Designing a minibinder against a DUF4411 family protein

The target was a DUF4411 family protein, or possibly one domain of it, from a Candidatus Lokiarchaeota archaeon. Its site combined helices and loops, with nonpolar and aromatic side chains lying among charged ones.

Target sequence: MAIQSRLVSIYPNAKYSFDTNVYITIWRDYYPPDRFKKLYNDLEDLINRGIILSTFPVKIELKKQRDKIFDFFNRFQKLFIEPQKEEQGIVERLVNHPDLPNWGAGDSEKHYADPYIVALAKVYNLKVVTYESGRGHNKICRACEVLNVECWKFIDFLREEDLIY

Starting binder, 80 residues: MREERRRAVIEFFKLLTKLYIELRSTGDPELLDERDDAFERGYNALKDATGTVSLEDAVKEFEKDVKRLVKLAREVRRRR

In silico complex, binder last:
Amino acid sequence: MAIQSRLVSIYPNAKYSFDTNVYITIWRDYYPPDRFKKLYNDLEDLINRGIILSTFPVKIELKKQRDKIFDFFNRFQKLFIEPQKEEQGIVERLVNHPDLPNWGAGDSEKHYADPYIVALAKVYNLKVVTYESGRGHNKICRACEVLNVECWKFIDFLREEDLIY
Amino acid sequence: MREERRRAVIEFFKLLTKLYIELRSTGDPELLDERDDAFERGYNALKDATGTVSLEDAVKEFEKDVKRLVKLAREVRRRR
């Protein structure tokens, strides 16, 4: 079995690579946990089943937040995935890509995880899930397009998993 | 993004990937904790850097951490 088989066997149930802004936006703005407890129970179940992954740089970005968001998600042993060698080449392609001249533009200093989020999805054939605002172009979805990776909004994820709130 | 920041970000990602690849095979919980701490320090220093000198300093300090931890990881692997 090739390198691809080894990677699949590590995360056999994985479907999604979650962007940092999904966690922050759902927690603070749209699905606060005191009013939407079922959502967080359902997310916990999906995380514990290995369906939702996030790259380890996402963990570091969540740790910078002042609320309890990091404490909640850091509980899950299976959620945060260490970068692998297969991801390095993809990250370098993205950072150097001529069609992506300001990687993480907008708040580039706050989005160092984005190349790894896309790389995780590319290596393991996952869908990137992001909370794209209408505030401008979303660099992570553009990066996904360049690499032929599906980029979903959080609502698309909810529909796919038949989650109603 | 300015060319200086782009170059620093590329170098940081190369070091980060090397750090994670070299240390994951150790199976040593204390080294893996130090790896994650080094990443956090490097990420924060790069994020907080405001000019060319501080960008270069952030990458250089992270490189020092990476070199130290990779050396320890190689020593652990030799004992296996």
């Amino acid at each position: 079995m090739a390198i691809q088989s080894r990677l699949v066997s590590i995360y056999p149930n994985a479907k999604y690579s979650f962007d940092t802004n999904v966690y922050i936006t759902i927690w603070r703005d749209y699905y606060p946990p005191d009013r939407f407890k079922k959502l967080y129970n359902d997310l916990e179940d999906l995380i514990n089943r290995g369906i939702i992954l996030s790259t380890f740089p996402v963990k570091i970005e969540l740790k910078k937040q002042r609320d309890k968001i990091f404490d909640f998600f850091n509980r899950f042993q299976k959620l945060f995935i260490e970068p692998q060698k297969e991801e390095q080449g993809i990250v370098e392609r993205l950072v150097n890509h001529p069609d992506l001249p300001n990687w993480g533009a907008g708040d580039s200093e706050k989005h160092y995880a984005d190349p790894y989020i896309v790389a995780l999805a590319k290596v393991y054939n996952l869908k990137v899930v992001t909370y794209e605002s209408g505030r401008g172009h979303n660099k992570i979805c553009r990066a996904c397009e360049v690499l032929n990776v599906e980029c979903w909004k959080f609502i698309d994820f909810l529909r796919e998993e038949d989650l109603i709130y | 993004m300015r060319e200086e920041r782009r170059r620093a970000v590329i170098e940081f990602f190369k070091l980060l990937t090397k750090l994670y690849i070299e240390l994951r095979s150790t199976g040593d919980p204390e080294l893996l904790d130090e790896r994650d701490d080094a990443f956090e320090r490097g990420y924060n220093a790069l994020k907080d850097a405001t000019g060319t000198v501080s960008l270069e300093d952030a990458v250089k300090e992270f490189e020092k951490d990476v070199k130290r931890l990779v050396k320890l990881a190689r020593e652990v692997r030799r004992r296996r």

Every structure and outcome here was computed, and no binding was measured. In the starting model, binder helix 1 ran past target Q88, E92, V95 and Y116, while helix 2 faced target F56, I60 and K64. Each step mutated the reference, meaning the best design so far, and was compared with it.

1. Given R6F, K14R and T17Y in helix 1, the binder was predicted to bind far worse. Binder R6 had grazed target V95 and N96, K14 had rested on E92, and T17 had touched Q88 and hydrogen-bonded to Y116. The variant had no reliable pose. A bulky ring at 17 may have crowded the interface, but the mutations were not separated.

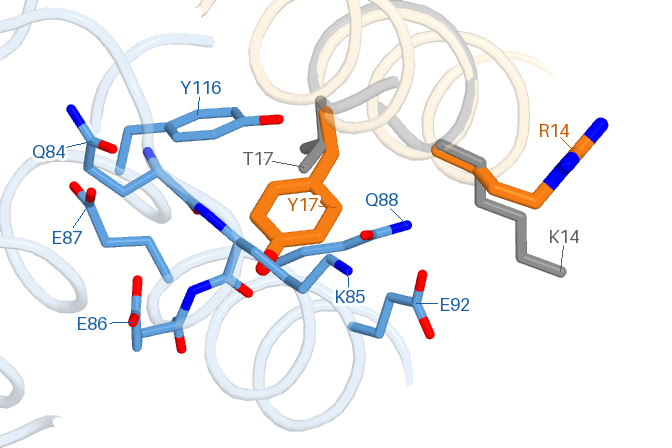
T17Y and K14R, laid onto the earlier pose near target Q88, E92 and Y116, with old side chains gray, new ones orange and target residues blue. Here and below, any dashes link polar atoms that lie close in one sampled model; the description keeps to bonds found in a majority of the models.

2. The binder was altered by I21L in helix 1, and its modelled grip stayed about the same. Isoleucine had touched target Q84 and K85, whereas leucine kept only K85. The exact branching of this side chain seemed to matter little, and the reference stood.

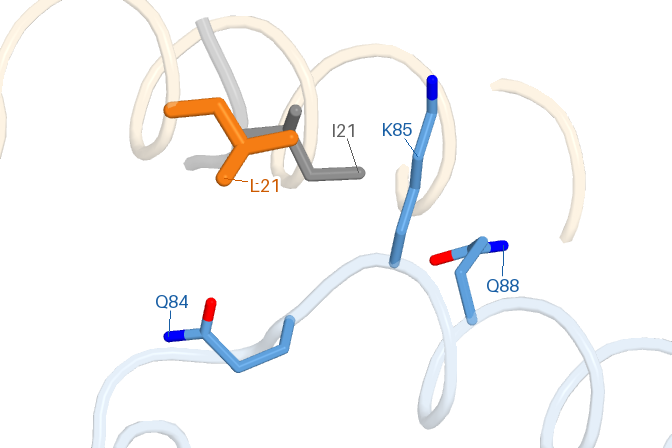
I21L beside target Q84, K85 and Q88.

3. For F13A, T17A and F39Y, the binding outlook was likely negative. In helix 1, F13 had lain against target V91, Y112, P115 and Y116, and T17 had hydrogen-bonded to Y116. In helix 2, F39 had covered target F56, P57 and I60. No dependable pose emerged, perhaps because the alanines removed packing and a hydroxyl together.

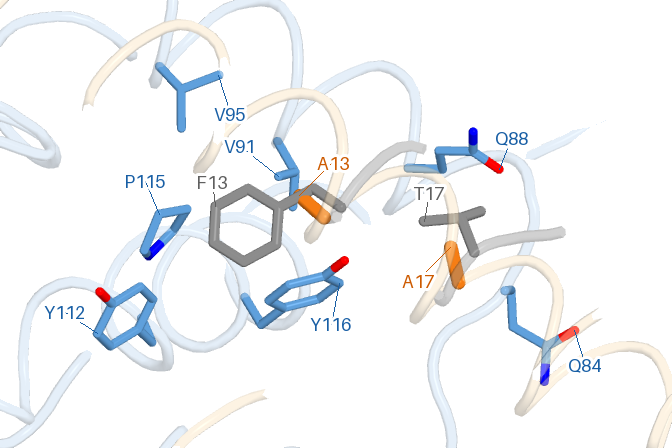
F13A and T17A near target Q88, V91, Y112 and Y116.

4. N44L, in helix 2, was a probable wash. Asparagine's hydrogen bond to target K64 gave way to leucine packing on the same residue. Lysine has a greasy stem and a charged tip, which may explain why either partner served. The mutation was not kept.

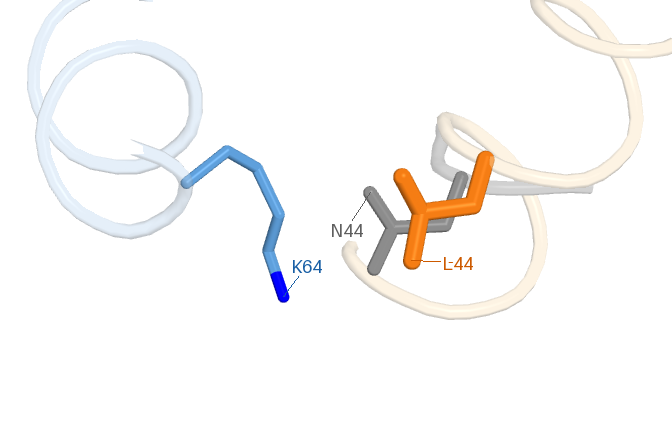
N44L beside target K64.

5. With M1H, I10Y and N44M, association was predicted to be disfavored relative to the reference. Binder M1, at the chain's start, had made no steady contact, while I10 had packed on target V95 and N44 had bonded to K64. The variant could not be placed reliably. Tyrosine may have been too large beside V95, though it was not tested alone.

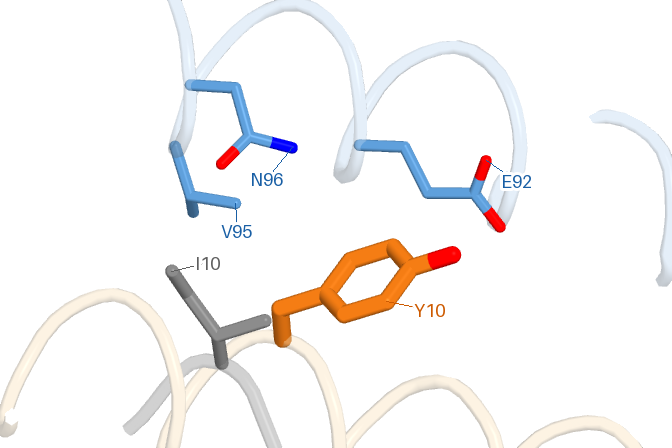
I10Y near target E92, V95 and N96.

6. Given F13T, the binder was expected to bind better, and it became the reference. Threonine gave up the ring's contacts with target V91, Y112, P115 and Y116 and packed on Q88 and E92. The pose shifted: binder R2 reached target P101, G104 and A105, while R5 and T17 lost hydrogen bonds. Since this mutation came alone, the gain was its own, plausibly because a smaller side chain let helix 1 settle differently.

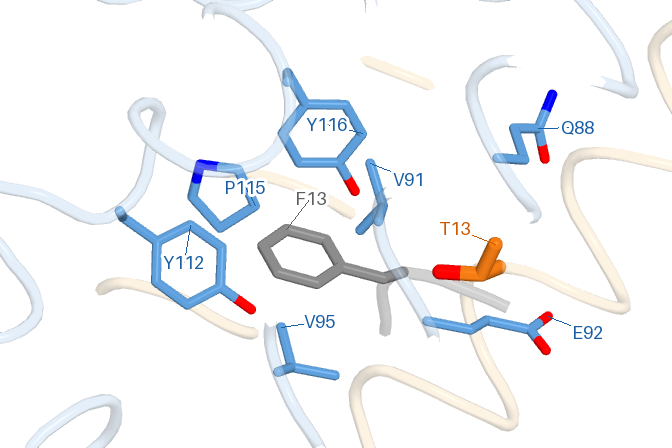
F13T among target Q88, V91, E92, Y112 and Y116.

7. R5Q and I10L altered helix 1, and the modelled grip tightened greatly. Binder R5 had lain on target G104, whereas Q5 hydrogen-bonded to N102 and touched A105. Position 10 moved from target V95 and N96 to E92 and N96. Binder T13 gained a hydrogen bond to Q88, and it and L16 packed on Y116, although R2 lost its recent contacts. The helix appeared better seated, and both mutations were carried forward with shared credit.

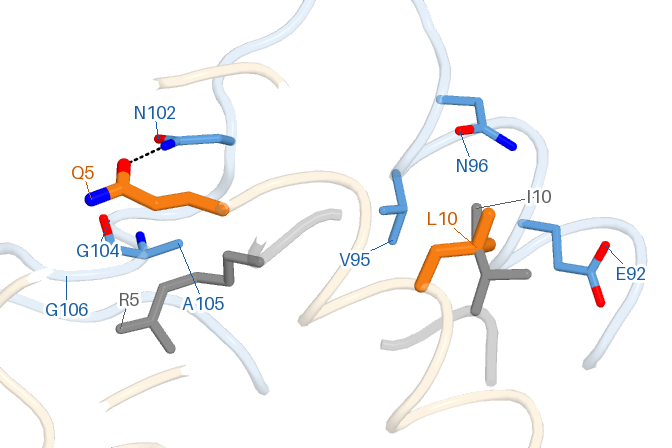
R5Q and I10L near target E92, V95, N96, N102 and A105.

8. The outlook for K14R, Y20L and Y43T was likely negative. Binder R14 added a salt bridge to target E92, and position 20, in helix 1, traded E82 for F56. In helix 2, Y43 had packed on target P57, I60, E61 and Y112, with hydrogen bonds to E61 and the A113 backbone. Threonine kept only Y112 and bonded to K64, and the pose shifted. Losing the ring's reach was a plausible cause.

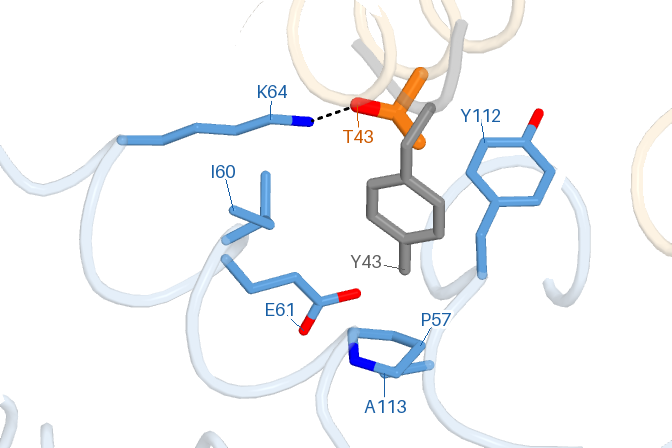
Y43T among target P57, I60, E61, K64 and Y112.

9. T13M, Y20L and R24E, all in helix 1, were a probable large impairment. Methionine added packing on target V95 but replaced threonine's side-chain hydrogen bond to Q88 with a backbone one. L20 touched only P83. Binder R24 had paired with target E82 and bonded to the P83 backbone, whereas E24 set one negative charge beside another. Repulsion and renewed bulk at 13 could both have contributed.

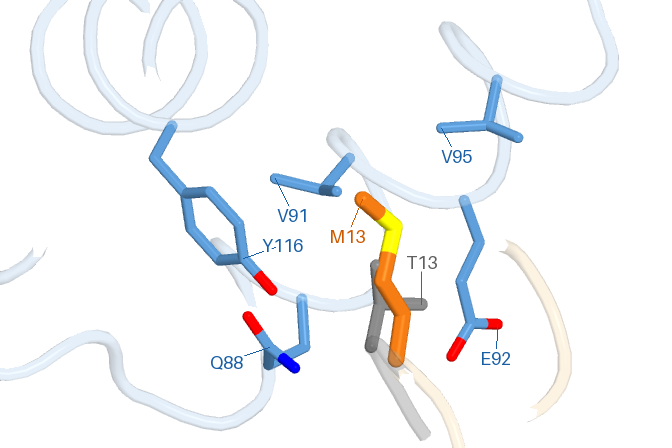
T13M near target Q88, V91, V95 and Y116.

10. For the binder carrying R35L and F39M in helix 2, predicted association was strongly disfavored, and no trustworthy pose was found. Leucine could not replace the salt bridge from R35 to target E82. Flexible methionine may also have been a poor substitute for a flat ring over target F56, P57 and I60.

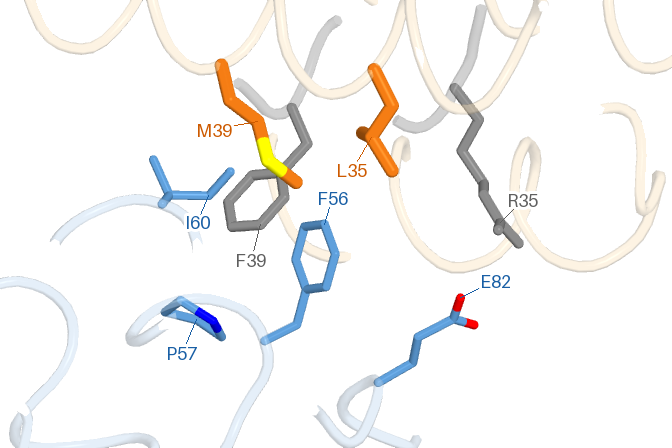
R35L and F39M near target F56, P57, I60 and E82.

11. Given K14R and K47E, the binder was predicted to bind about as before, so neither was kept. R14 again formed a salt bridge with target E92. In helix 2, K47 had paired with target E61, whereas E47 paired with K64 and sat uneasily near E61. Both versions made a backbone hydrogen bond to K110. With opposite target charges nearby, position 47 apparently accepted either sign.

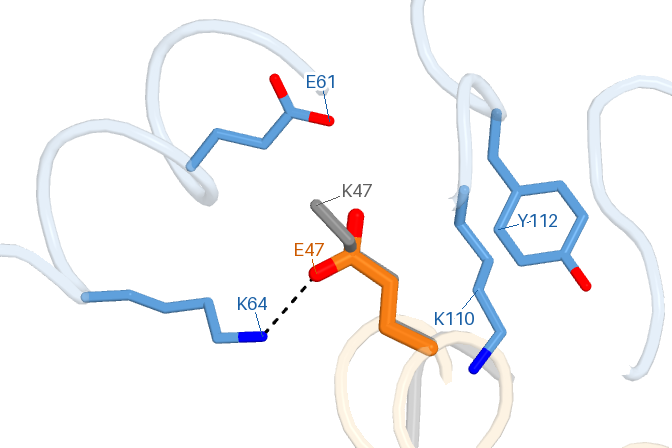
K47E near target E61, K64, K110 and Y112.

12. Helix 2 was altered by E40Q and K47E, and the computed grip was essentially unchanged. Q40 stayed on target I60 but lost glutamate's salt bridge to K63, while E47 again switched from E61 to K64. The K63 bridge therefore looked dispensable in this setting. The reference stood.

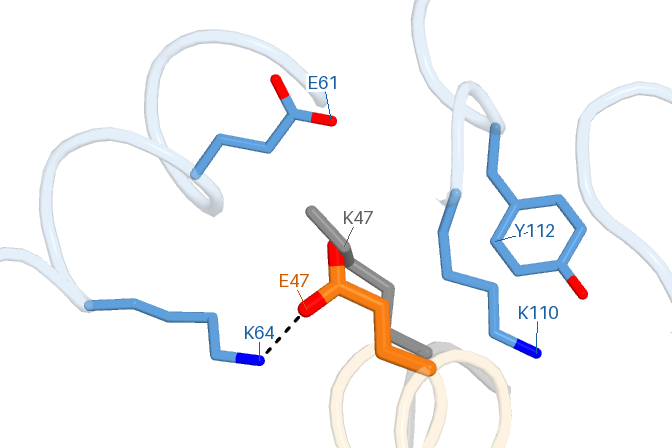
K47E with target E61, K64, K110 and Y112.

13. For F39Y and A49V, the outlook was likely very negative. Y39 kept target P57 and I60 but lost F56, and binder Y43 slipped off P57 and I60. In the loop after helix 2, A49 had made a backbone hydrogen bond to target K110, whereas valine made no steady contact. Its branched side chain may have disturbed the loop, though the pair was not separated.

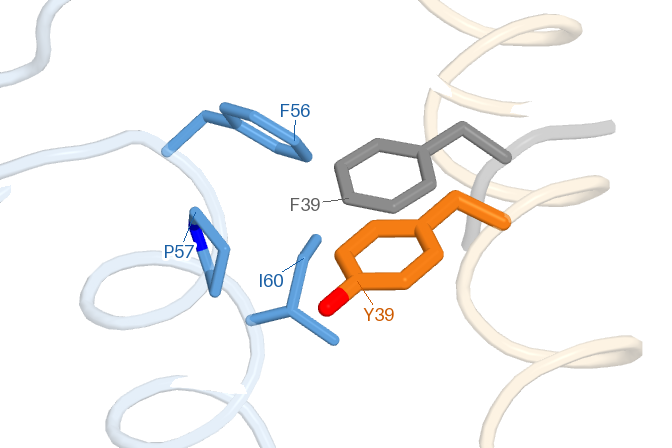
F39Y beside target F56, P57 and I60.

14. R2L, L16Q and R35K were a probable severe impairment. Binder R2 had only brushed target N102, while L2 packed on N102 and A105. K35 preserved the salt bridge to E82. Binder L16 had packed on target P83 and Y116, but Q16 left Y116 and bonded to the P83 backbone. T13 also lost its Y116 packing and Q88 hydrogen bond, suggesting that a polar residue at 16 unsettled this patch.

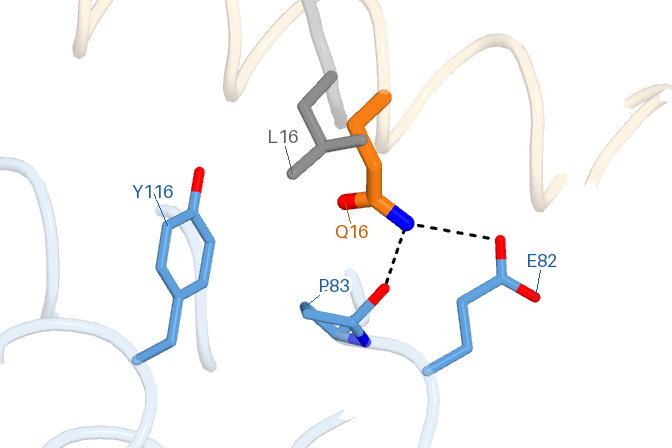
L16Q near target E82, P83 and Y116.

15. With R6K and R35S, modelled association was heavily disfavored, and the binder found no reliable pose. R6 had hydrogen-bonded to the backbone of target V95, H97 and L100, a spread suited to arginine's broad head and harder for lysine to match. Serine at 35 could not form the E82 salt bridge. Either loss might have been responsible.

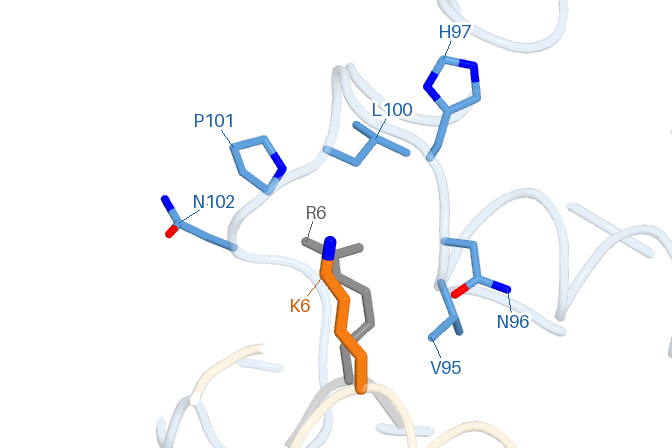
R6K near target V95, H97 and L100.

16. Given L10R and K14R, the binder was expected to bind far worse. R10 hydrogen-bonded to target N96 but lost leucine's packing on E92, and R14 now scarcely reached E92. Binder T13 lost its Q88 hydrogen bond and Y116 packing. As K14R had been tolerated in step 11, the long, charged residue at 10 was the likelier cause.

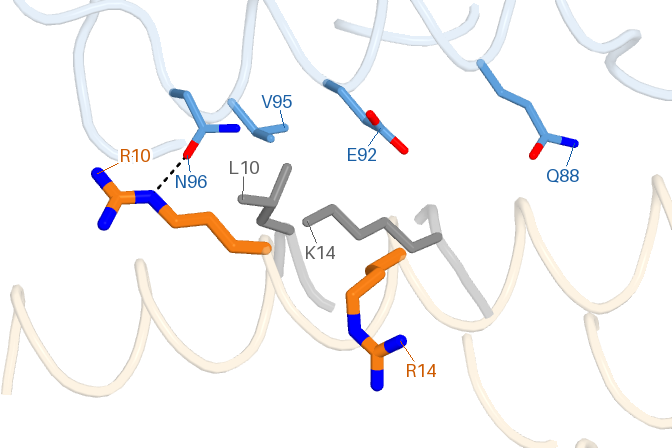
L10R and K14R near target Q88, E92, V95 and N96.

17. The binder was altered by Y20L, F39Y and K47E, and its predicted grip tightened. L20 added target F56 to tyrosine's contacts with E82 and P83, Y39 retained F56, P57 and I60, and E47 paired with K64 instead of E61. Binder R35 also reached F56, though near the like-charged K59. Fuller packing around F56 may have helped, but no mutation was isolated. All were kept, although each had appeared earlier in an unsuccessful combination.

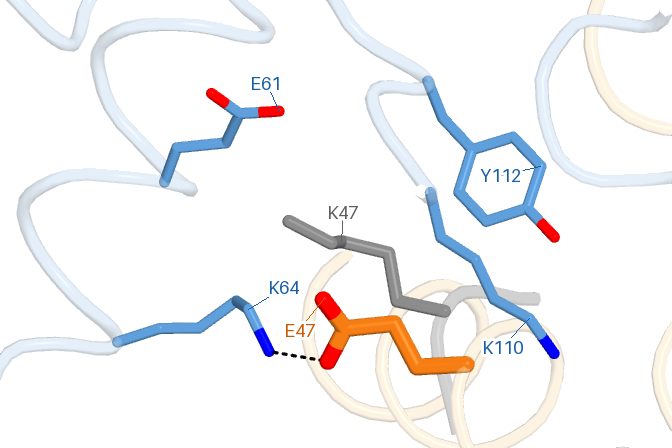
K47E among target E61, K64, K110 and Y112.

The best design came from step 17 and carried R5Q, I10L, F13T, Y20L, F39Y and K47E. It was predicted to bind far better than the start, with a confidently modelled interface.

Final binder: MREEQRRAVLEFTKLLTKLLIELRSTGDPELLDERDDAYERGYNALEDATGTVSLEDAVKEFEKDVKRLVKLAREVRRRR

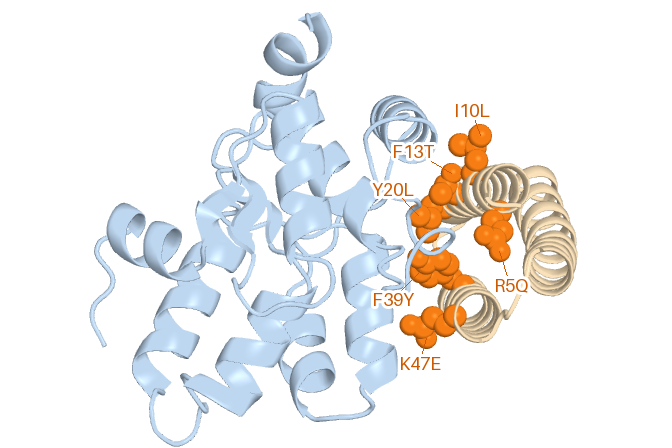
The whole final complex, with the target pale blue, the binder pale orange and side chains that differ from the start as orange spheres.

Along binder helix 1, the predictions favored a small polar threonine at 13, against target Q88, V91 and Y116, which was the only gain traced to a single mutation. They also favored leucine at 10 beside target E92 and V95, leucine at 16 on Y116, and glutamine at 5 and arginine at 6 toward the N102 loop. Around target F56, P57 and I60, they favored leucine at 20 together with an aromatic ring at 39. The best design also retained Y43 against target E61 and Y112, R35 and R24 near E82 and Q84, and A49 beside K110. Positions 21, 40, 44 and 47 tolerated the changes tested in steps 2, 4, 11 and 12.

Mostly on the evidence of combined mutations, the predictions argued against bulk at 13 or 17, tyrosine or arginine at 10, a polar residue at 16, an acid at 24, a short side chain at 43, valine at 49, and replacing the arginines at 6 and 35.